Mutating an antibody Fv against a histidine kinase

The target, a histidine kinase from the Terrabacteria group (possibly a single domain of it): MKVRVETIADLNETEIVVRCPERDEEVERVVSALGFFEKAVMARKDGRTFRIPPADIYYFEAVDDKTYVCLRKDVCETTMRLYEIESLFRGSTFLRVNRNTIVDAAKIRSFKSALNGRMEARLENGEAIEISRAYVSALKLMLGGRGK

The starting Fv, heavy and light variable domains: VH: DVQLQESGPSLVKPSQTLSLTCSVTGDSITHDEWSWIRKFPGNRLEYMGFVDSSGITDYNPSLKSRISITRDTSKNQYYLDLNSVTTEDTATYYCANLDRGYWGQGTLVTVSA VL: DIVLTQSPATLSVTPGNSVSLSCRASQSVNKNLHWYQQKSHESPRLLIKYASTRVSGIPSRFSGSGSGTDFTLSINSVETEDFGMYFCQQDRGDLITFGGGTKLEIK

Computed backbone of the complex, before any changes:
């Protein structure tokens, strides 16, 4: 896949054009990723509101009816509920892994089996996330079917 | 206000399939996790399983070979199928959103020859 | 599976007195323990979630405490409308489980 950037001085906004002989799975993944890049999560910390790019988010966690946006070393609060987050990020690397957690699978460094069909995921920032048995199959499919 | 209502037969014969419907009003079944719970004579509650916002299901291991939970998002309904019932499946069946504390009224299903 | 053991099975109390209901988990559930009330011919009613957080609309005479394996539901100055069954429920494990219940009845 070739990437080319053209500078056009009188253009009012940046454009991205996907030219392809046919709209196959690879093209669909590229289009989905571009839509993901345009999305952001608004979150609050210490009375301030931040626009959080999805690439900075390690996971979302719901605790006591509040939803937290967990970054590499920081935590903010969002007004979004988990089902809204799932809808916003459908087709991305974000995946529900238990009743209260949505993780960016791209941030998983490693994982191992745990008791009763569960798994443990180790994130790139060193945190550990428990994956409930109901969600293990979807995670494995996203990661290419490892861990039969 | 969110309301849940169970519907289905009150009497099922042994070896048949028990089929129940939960009709939800006031919220979408794609927003949360939606469950089936049953209460046996003697006040024992048993969690049966759920369907979540994405349609993922999981079931109580003791029922795994006999249970199916499905949904129809266009009707805002979700369903319980319990195969090969015996008299020990006689119970009051509830649909519920446990996280928000919403329960249906419950429906008594008797399994009898 | 995480077994929840409630005690006592039956608790007789005169209205106006206070009571405590116990729920013990076979392994730690952290604070993922919730309390329900169920009166005759009614659906369960969520009272307390996450061990100690009272649900909106629940009278302040209900309170919960505990973490890990030992949990308590307290009812100060029991009223006649409080009689019925009380259940604890956990959702820390992959399988949600309920306690066997405590029947609160008039003395």
């Amino acid at each position: 896949m070739k990437v080319r950037v053209e500078t056009i001085a009188d253009l009012n906004e940046t454009e991205i054009v996907v030219r392809c002989p046919e709209r196959d799975e690879e093209v669909e993944r590229v289009v989905s990723a571009l839509g993901f890049f345009e999305k952001a999560v608004m979150a609050r910390k210490d009375g301030r509101t931040f626009r959080i790019p999805p690439a900075d988010i390690y996971y979302f966690e719901a605790v006591d009816d509040k939803t937290y946006v967990c970054l590499r070393k920081d935590v903010c609060e969002t007004t979004m509920r988990l089902y809204e987050i799932e809808s916003l990020f459908r087709g991305s690397t974000f995946l529900r892994v238990n009743r209260n957690t949505i993780v960016d699978a791209a941030k998983i460094r490693s994982f191992k089996s745990a008791l009763n069909g569960r798994m443990e995921a180790r994130l790139e920032n060193g945190e550990a996330i428990e994956i409930s048995r109901a969600y293990v199959s979807a995670l494995k499919l996203m990661l290419g079917g490892r861990g039969k | 206000d969110v309301q849940l209502q169970e519907s289905g037969p009150s009497l099922v014969k042994p070896s048949q399939t028990l089929s129940l419907t939960c009709s939800v009003t006031g919220d979408s079944i794609t927003h949360d996790e939606w469950s089936w719970i049953r209460k046996f004579p003697g006040n024992r509650l048993e969690y049966m399983g759920f369907v979540d916002s994405s349609g993922i299901t999981d079931y109580n291991p003791s029922l795994k070979s006999r249970i199916s939970i499905t949904r129809d998002t266009s009707k805002n309904q979700y369903y319980l199928d319990l195969n090969s019932v015996t008299t020990e499946d006689t119970a009051t069946y509830y649909c519920a959103n446990l996280d928000r504390g919403y329960w249906g009224q419950g429906t008594l299903v008797t399994v009898s020859a | 599976d995480i077994v929840l053991t409630q005690s006592p099975a039956t608790l007789s109390v005169t209205p106006g007195n206070s009571v405590s209901l116990s729920c013990r988990a076979s392994q730690s559930v952290n604070k993922n323990l919730h309390w329900y009330q169920q009166k005759s011919h009614e659906s369960p009613r969520l009272l307390i979630k996450y061990a100690s957080t009272r649900v909106s609309g629940i009278p302040s005479r209900f309170s919960g405490s505990g973490s890990g394996t030992d949990f308590t539901l307290s009812i100060n100055s029991v009223e006649t409308e409080d009689f019925g069954m009380y259940f604890c429920q956990q959702d820390r494990g992959d399988l949600i489980t309920f306690g066997g219940g405590t029947k609160l009845e008039i003395k």

The site on the target spans helix residues Y83, E86, R133, A134 and Y135, strand residues V63, R96, N98, R118, E130 and I131, and loop residues D64, D65, R81, R99, N116 and S132. It mixes many arginines with acidic and aromatic side chains. Numbering runs sequentially along each chain, not by an antibody scheme. Antibody residues are labelled heavy or light, and unlabelled residues are the target's.

At the start, heavy CDR-H1 meets R81, Y83 and R99, while CDR-H2 reaches E86 and the stretch from R133 to Y135. The light chain touches D64 and D65, and its CDR-L3 lies against R99, R118, S132 and R133. All structures here are models, and every outcome is a prediction from assessing those models, with nothing measured. Each mutant is made from and compared with the template, the best design so far.

1. Heavy E33→N ranks better than the starting design. In CDR-H1, the glutamate packs against R99 and forms a salt bridge with it, whereas the shorter, neutral asparagine hydrogen-bonds to the R99 backbone. Nearby, heavy D27 gains a salt bridge with R81, the heavy H31 backbone bonds to R81, and heavy S53 bonds to R96, although heavy S54 loses its hydrogen bond to E86. The smaller side chain may let these loops settle more favorably, outweighing the lost charge pair. This mutant becomes the template.

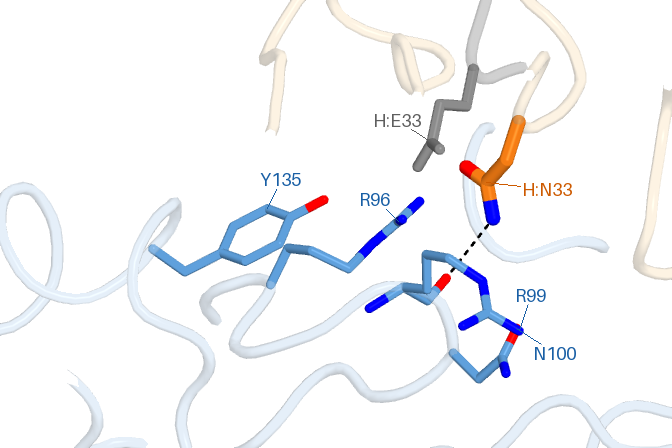
Heavy E33→N beside target R96, R99, N100 and Y135, with the old side chain in gray, the new one in orange and target residues in blue. Here and below, any dashes link polar atoms that lie close in one sampled model; the discussion ignores those that don't recur across predictions.

2. Light I96→V leaves predicted affinity about the same. The CDR-L3 isoleucine rests against R99, and valine, one carbon smaller, only grazes it. That bit of packing seems to contribute little. The template keeps isoleucine.

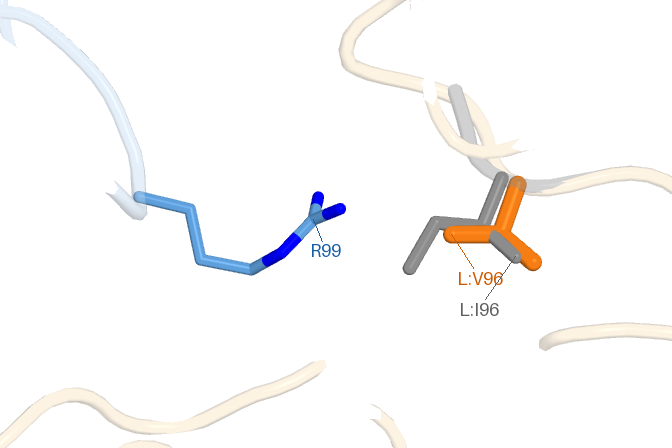
Light I96→V next to target R99.

3. Heavy S54→M/heavy D99→Q ranks far worse, and the mutant cannot be placed reliably on the target. In the template, heavy S54 in CDR-H2 sits at the edge of E86, and heavy D99 in CDR-H3 forms a salt bridge with target R99. Methionine brings a long nonpolar chain toward an acid, while glutamine removes a charge. Either could be responsible, and neither is kept.

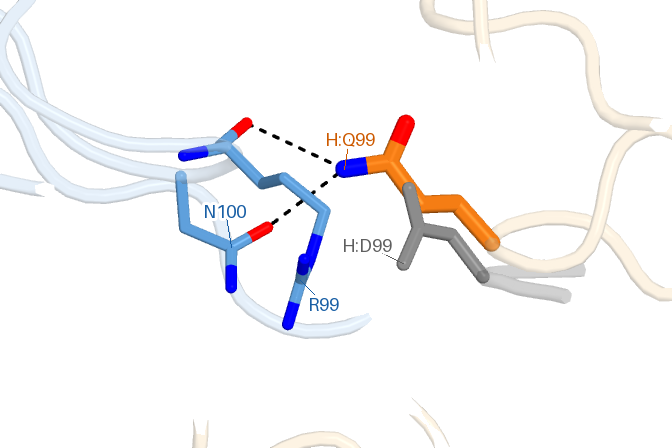
Heavy D99→Q with target R99 and N100.

4. With light D94→E, the modelled interface is essentially unchanged in rank. The CDR-L3 aspartate packs against R118 and S132 and pairs with R133. Glutamate preserves all this and adds packing on R133, along with hydrogen bonds to S132 and the R133 backbone. The extra contacts bring no clear gain, perhaps because the longer chain pays for them in lost flexibility. The template stands.

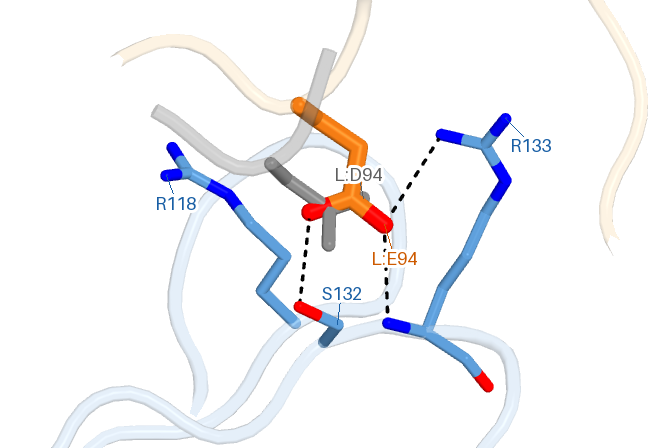
Light D94→E among target R118, S132 and R133.

5. Heavy D32→P/light Y50→N is computed to be strongly unfavorable, with no dependable binding mode. Proline cannot replace the salt bridge from heavy D32 to R81, and it constrains the CDR-H1 backbone. Asparagine lacks the broad ring that light Y50, in CDR-L2, lays against V63 and D64. Both losses are plausible causes and cannot be separated here. The mutant is dropped.

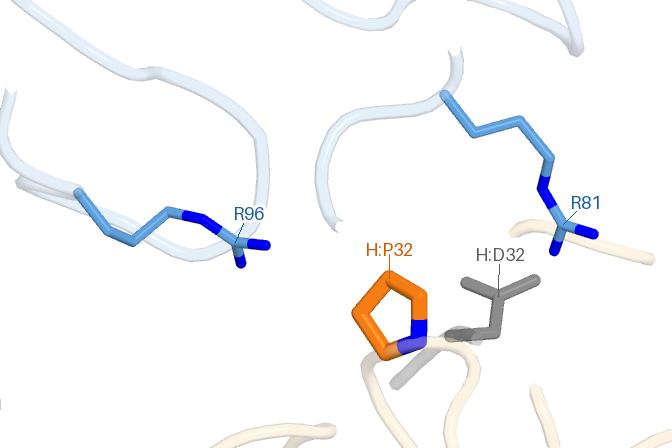
Heavy D32→P near target R81 and R96, with the mutant laid onto the template's pose.

6. For heavy D99→E/light D94→L, predicted affinity increases. Heavy E99 only brushes target R99, so the aspartate's salt bridge is gone. Light L94 gives up the salt bridge to R133, keeps the packing on R118 and S132, and extends it to N98 and E130. Its backbone and that of light G93 now hydrogen-bond to R99. Heavy D58 moves from R133 to a hydrogen bond with S132, and the heavy Y59 backbone also releases R133.

Leucine can lie along the nonpolar stems of charged side chains, and such packing, with the new backbone bonds, may be worth more than the lost charge pairs. This comparison cannot divide the credit between the mutations. Both enter the template.

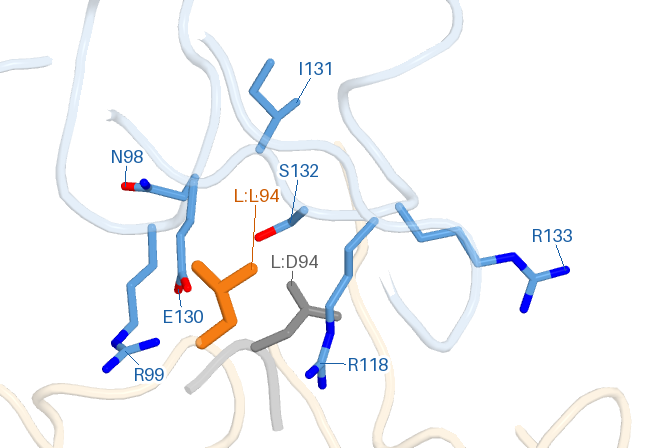
Light D94→L surrounded by target N98, R99, R118, E130, I131, S132 and R133.

7. Heavy T57→S improves the modelled interface. This CDR-H2 position makes only glancing contact with A134 as either residue, but its neighbor, heavy D58, gains a hydrogen bond to the A134 backbone. The effect is probably indirect: removing threonine's branch may let the loop adjust. Serine is carried forward.

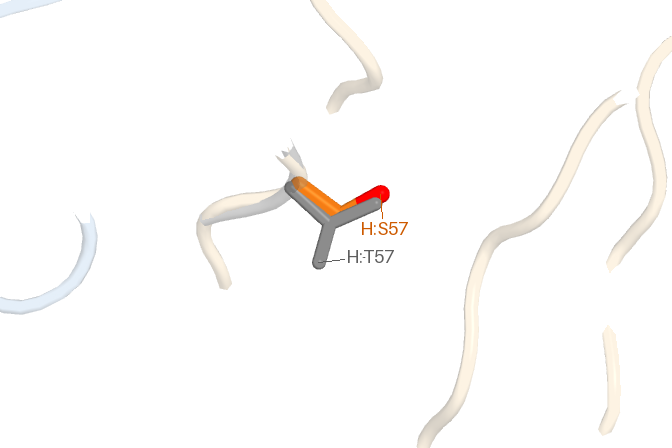
Heavy T57→S, with no target residue close enough to be drawn.

8. Light L94→D ranks far worse and leaves no trustworthy pose. The mutation removes the leucine that packs against N98, R118, E130 and S132, and puts a charge where it could be repelled by E130. Aspartate was tolerated here before heavy E99 and heavy S57 arrived, so the penalty appears to depend on context. The current arrangement seems to rely on leucine, which stays.

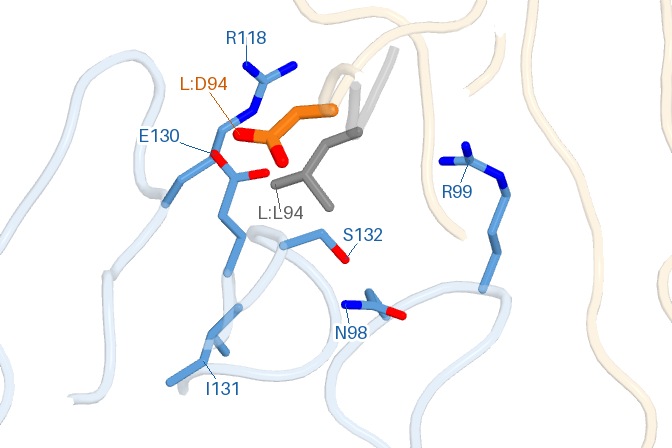
Light L94→D, laid onto the template's pose, with target N98, R99, R118, E130, I131 and S132.

9. On making light G93→D, predicted affinity decreases sharply, and the complex has no well-defined pose. This CDR-L3 glycine hydrogen-bonds to R99 through its backbone. Glycine permits tight turns and takes little room, so aspartate may distort the loop or crowd the interface. Nearby arginines are evidently no guarantee that an added acid will help. Glycine is retained.

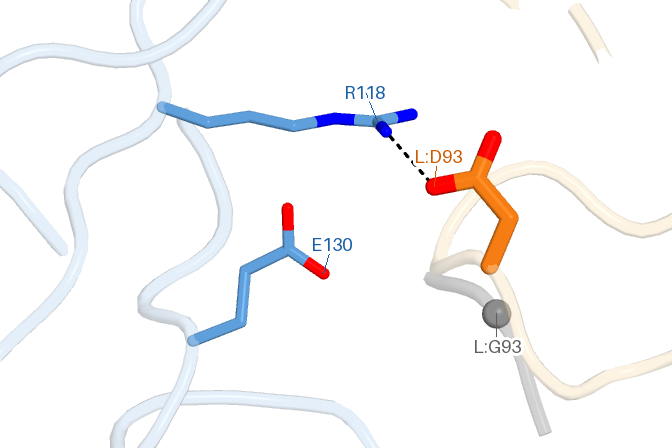
Light G93→D near target R118 and E130.

10. Light N30→K/light L94→D is computed to be highly unfavorable, again without a reliable placement. Light N30, in CDR-L1, has no persistent contact with the target. Losing the leucine is enough to give this result, as mutant 8 shows, so little can be said of lysine except that it offers no rescue. The template is unchanged.

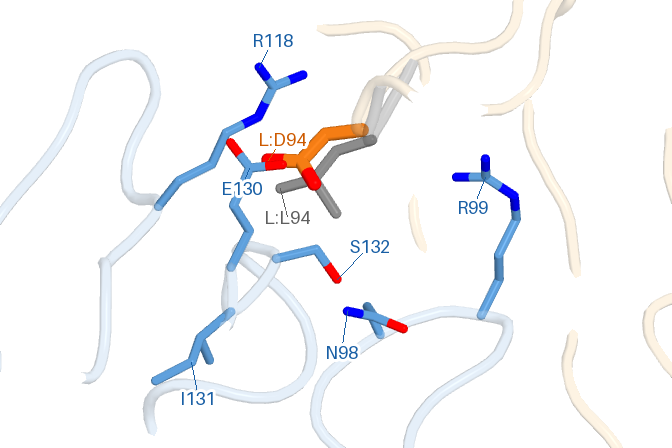
Light L94→D on the template's pose, amid target N98, R99, R118, E130, I131 and S132.

11. Light L95→N ranks level with the template. Both side chains lie at the fringe of R99 and R118. Swapping a nonpolar residue for a polar one thus seems to matter little here, although the position is next to the closely packed light L94. The mutation is not adopted.

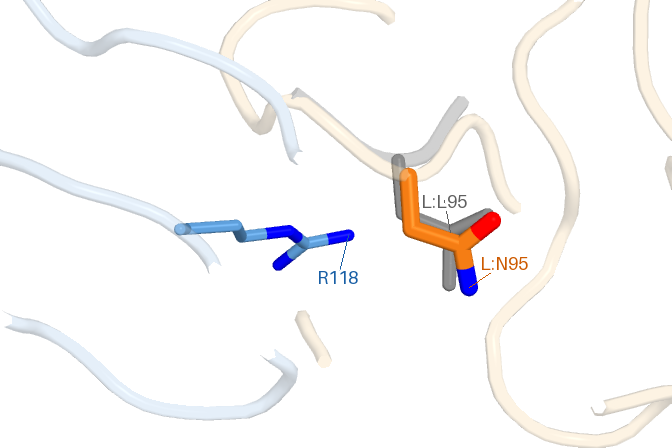
Light L95→N beside target R118.

12. With heavy I56→F, the modelled interface deteriorates severely, and no convincing pose remains. The CDR-H2 isoleucine packs against Y135. Phenylalanine might in principle stack with tyrosine, but its larger, rigid ring probably does not fit the space that isoleucine occupies. Isoleucine stays.

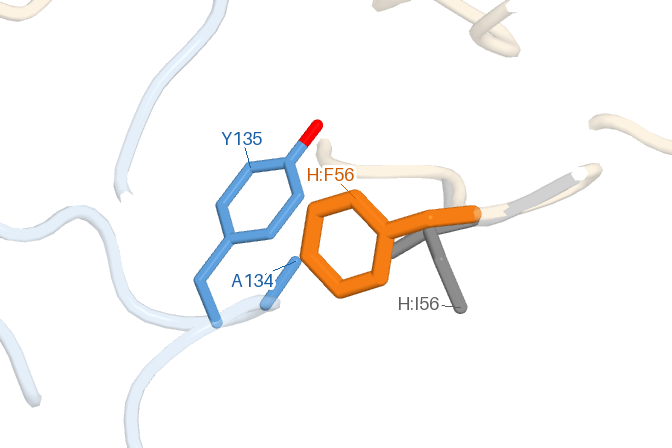
Heavy I56→F by target A134 and Y135, with the mutant superimposed on the template's pose.

13. Heavy H31→T/light Y50→F ranks much worse, and its position on the target is uncertain. Heavy H31 lays its ring against Y83, a contact the smaller threonine may not reproduce. Light Y50 packs on V63 and D64 and hydrogen-bonds to the D64 backbone. Phenylalanine keeps the ring but lacks the hydroxyl that likely supplies this bond. The penalty cannot be assigned to either mutation, and both are discarded.

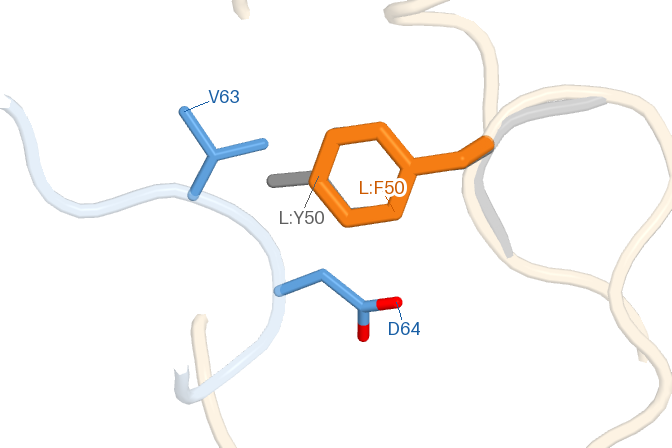
Light Y50→F against target V63 and D64, shown on the template's pose.

14. Light L94→D/light L95→N brings a large decrease in predicted affinity, with no credible docking arrangement. Alone, the peripheral asparagine is neutral and the aspartate is strongly unfavorable. The loss of light L94 and its packing around R118 and E130 is therefore the likely cause. Both leucines remain in the template.

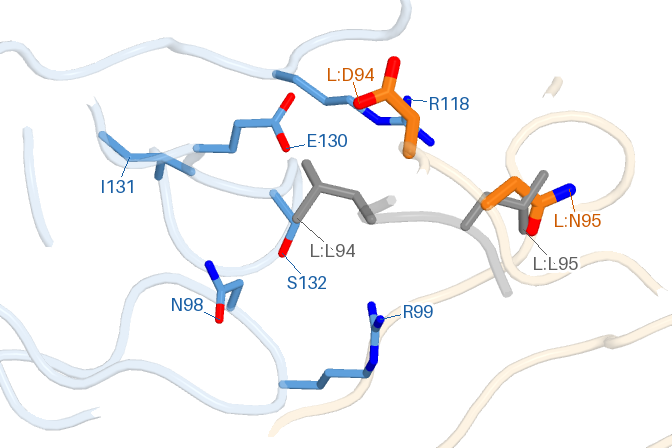
Light L94→D/light L95→N, laid onto the template's pose, with target N98, R99, R118, E130, I131 and S132.

15. Light D91→S/light L94→Y is computed to be very unfavorable. This mutant does hold a pose, and both CDR-L3 positions keep their backbone hydrogen bonds to R99. Tyrosine packs on R118 and bonds to N116, but lacks leucine's packing on N98, E130 and S132. Heavy D58 loses its bonds to S132 and the A134 backbone, while heavy H31 gains one to Y83. The ring may be a poor fit for leucine's niche, though the lost charge at light 91 could also matter. Neither mutation is kept.

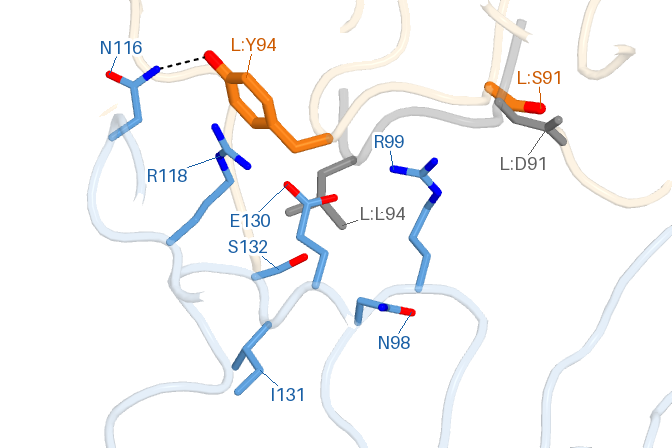
Light D91→S/light L94→Y among target N98, R99, N116, R118, E130, I131 and S132.

16. Heavy N33→V makes the modelled interface deteriorate drastically, to the point that no pose is dependable. In the template, this asparagine hydrogen-bonds to R96 and the R99 backbone. Valine is similar in size but branched and nonpolar, with no side-chain donor or acceptor. Taken with mutant 1, this suggests the position suits a short polar residue. Asparagine stays.

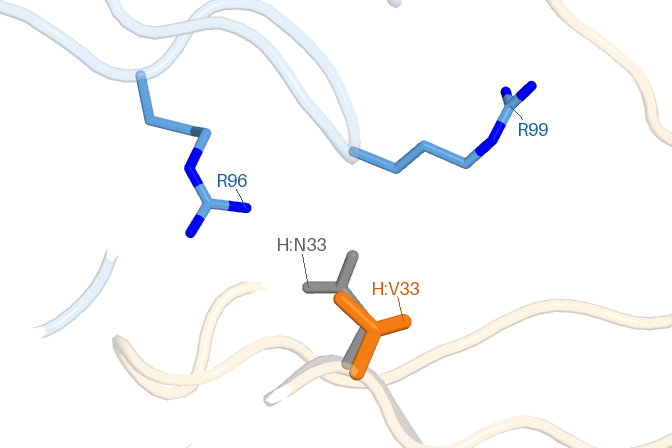
Heavy N33→V near target R96 and R99, overlaid on the template's pose.

17. Heavy H31→V/heavy S57→V ranks worse. Heavy V31 still packs on Y83, and heavy V57 skims A134 as serine does. However, heavy S54 loses the hydrogen bond to E86 that it has regained in the template, and heavy D58 loses its bond to the A134 backbone. That last bond is also absent with threonine at heavy 57, so branching there may hinder it, though the heavy 31 mutation could share the blame. The template is retained.

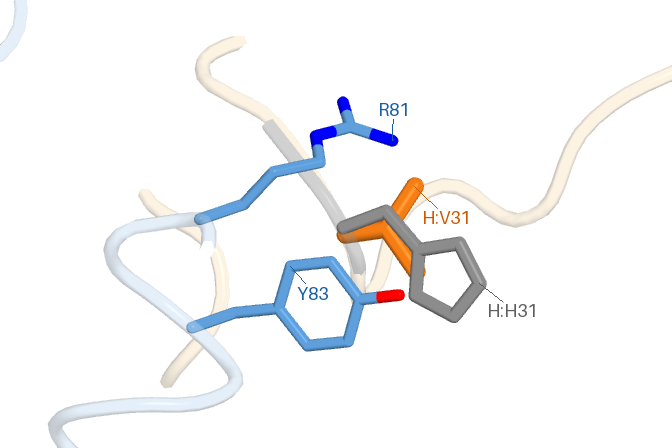
Heavy H31→V with target R81 and Y83.

The best design overall is mutant 7, which carries heavy E33→N/heavy T57→S/heavy D99→E/light D94→L. It ranks far better than the starting Fv, and its predicted interface is of moderate confidence.

Its sequence: VH: DVQLQESGPSLVKPSQTLSLTCSVTGDSITHDNWSWIRKFPGNRLEYMGFVDSSGISDYNPSLKSRISITRDTSKNQYYLDLNSVTTEDTATYYCANLERGYWGQGTLVTVSA VL: DIVLTQSPATLSVTPGNSVSLSCRASQSVNKNLHWYQQKSHESPRLLIKYASTRVSGIPSRFSGSGSGTDFTLSINSVETEDFGMYFCQQDRGLLITFGGGTKLEIK

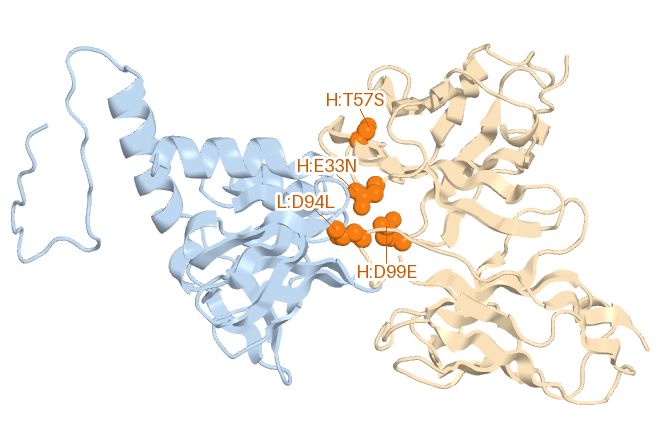
The whole final complex, with the target in pale blue, the Fv in pale orange and the side chains that differ from the start as orange spheres.

The predictions favor a binder that surrounds target R99 with hydrogen bonds and packing. Heavy 33 is best as a short polar amide that reaches R96 and the R99 backbone. CDR-L3 bonds to R99 through the backbones of light 91, 93 and 94, and does best with glycine at light 93 and leucine at light 94, packed against N98, R118, E130 and S132. In CDR-H2, the models prefer the aliphatic heavy I56 against Y135 and a small, unbranched serine at heavy 57, beside the heavy D58 bonds to S132 and A134.

The favored design also keeps heavy H31 on Y83, heavy D32 paired with R81, heavy S53 and heavy S54 bonded to E86, and light Y50 on V63 and D64, although none of these is tested alone. Light 95 and light 96 tolerate the modest changes tried. The predictions argue against acids at light 93 or, in the final setting, light 94, against phenylalanine at heavy 56 and valine at heavy 33, and more tentatively against tyrosine at light 94. Despite the site's many arginines, close fit and well-placed hydrogen bonds appear to serve predicted affinity better than added negative charge.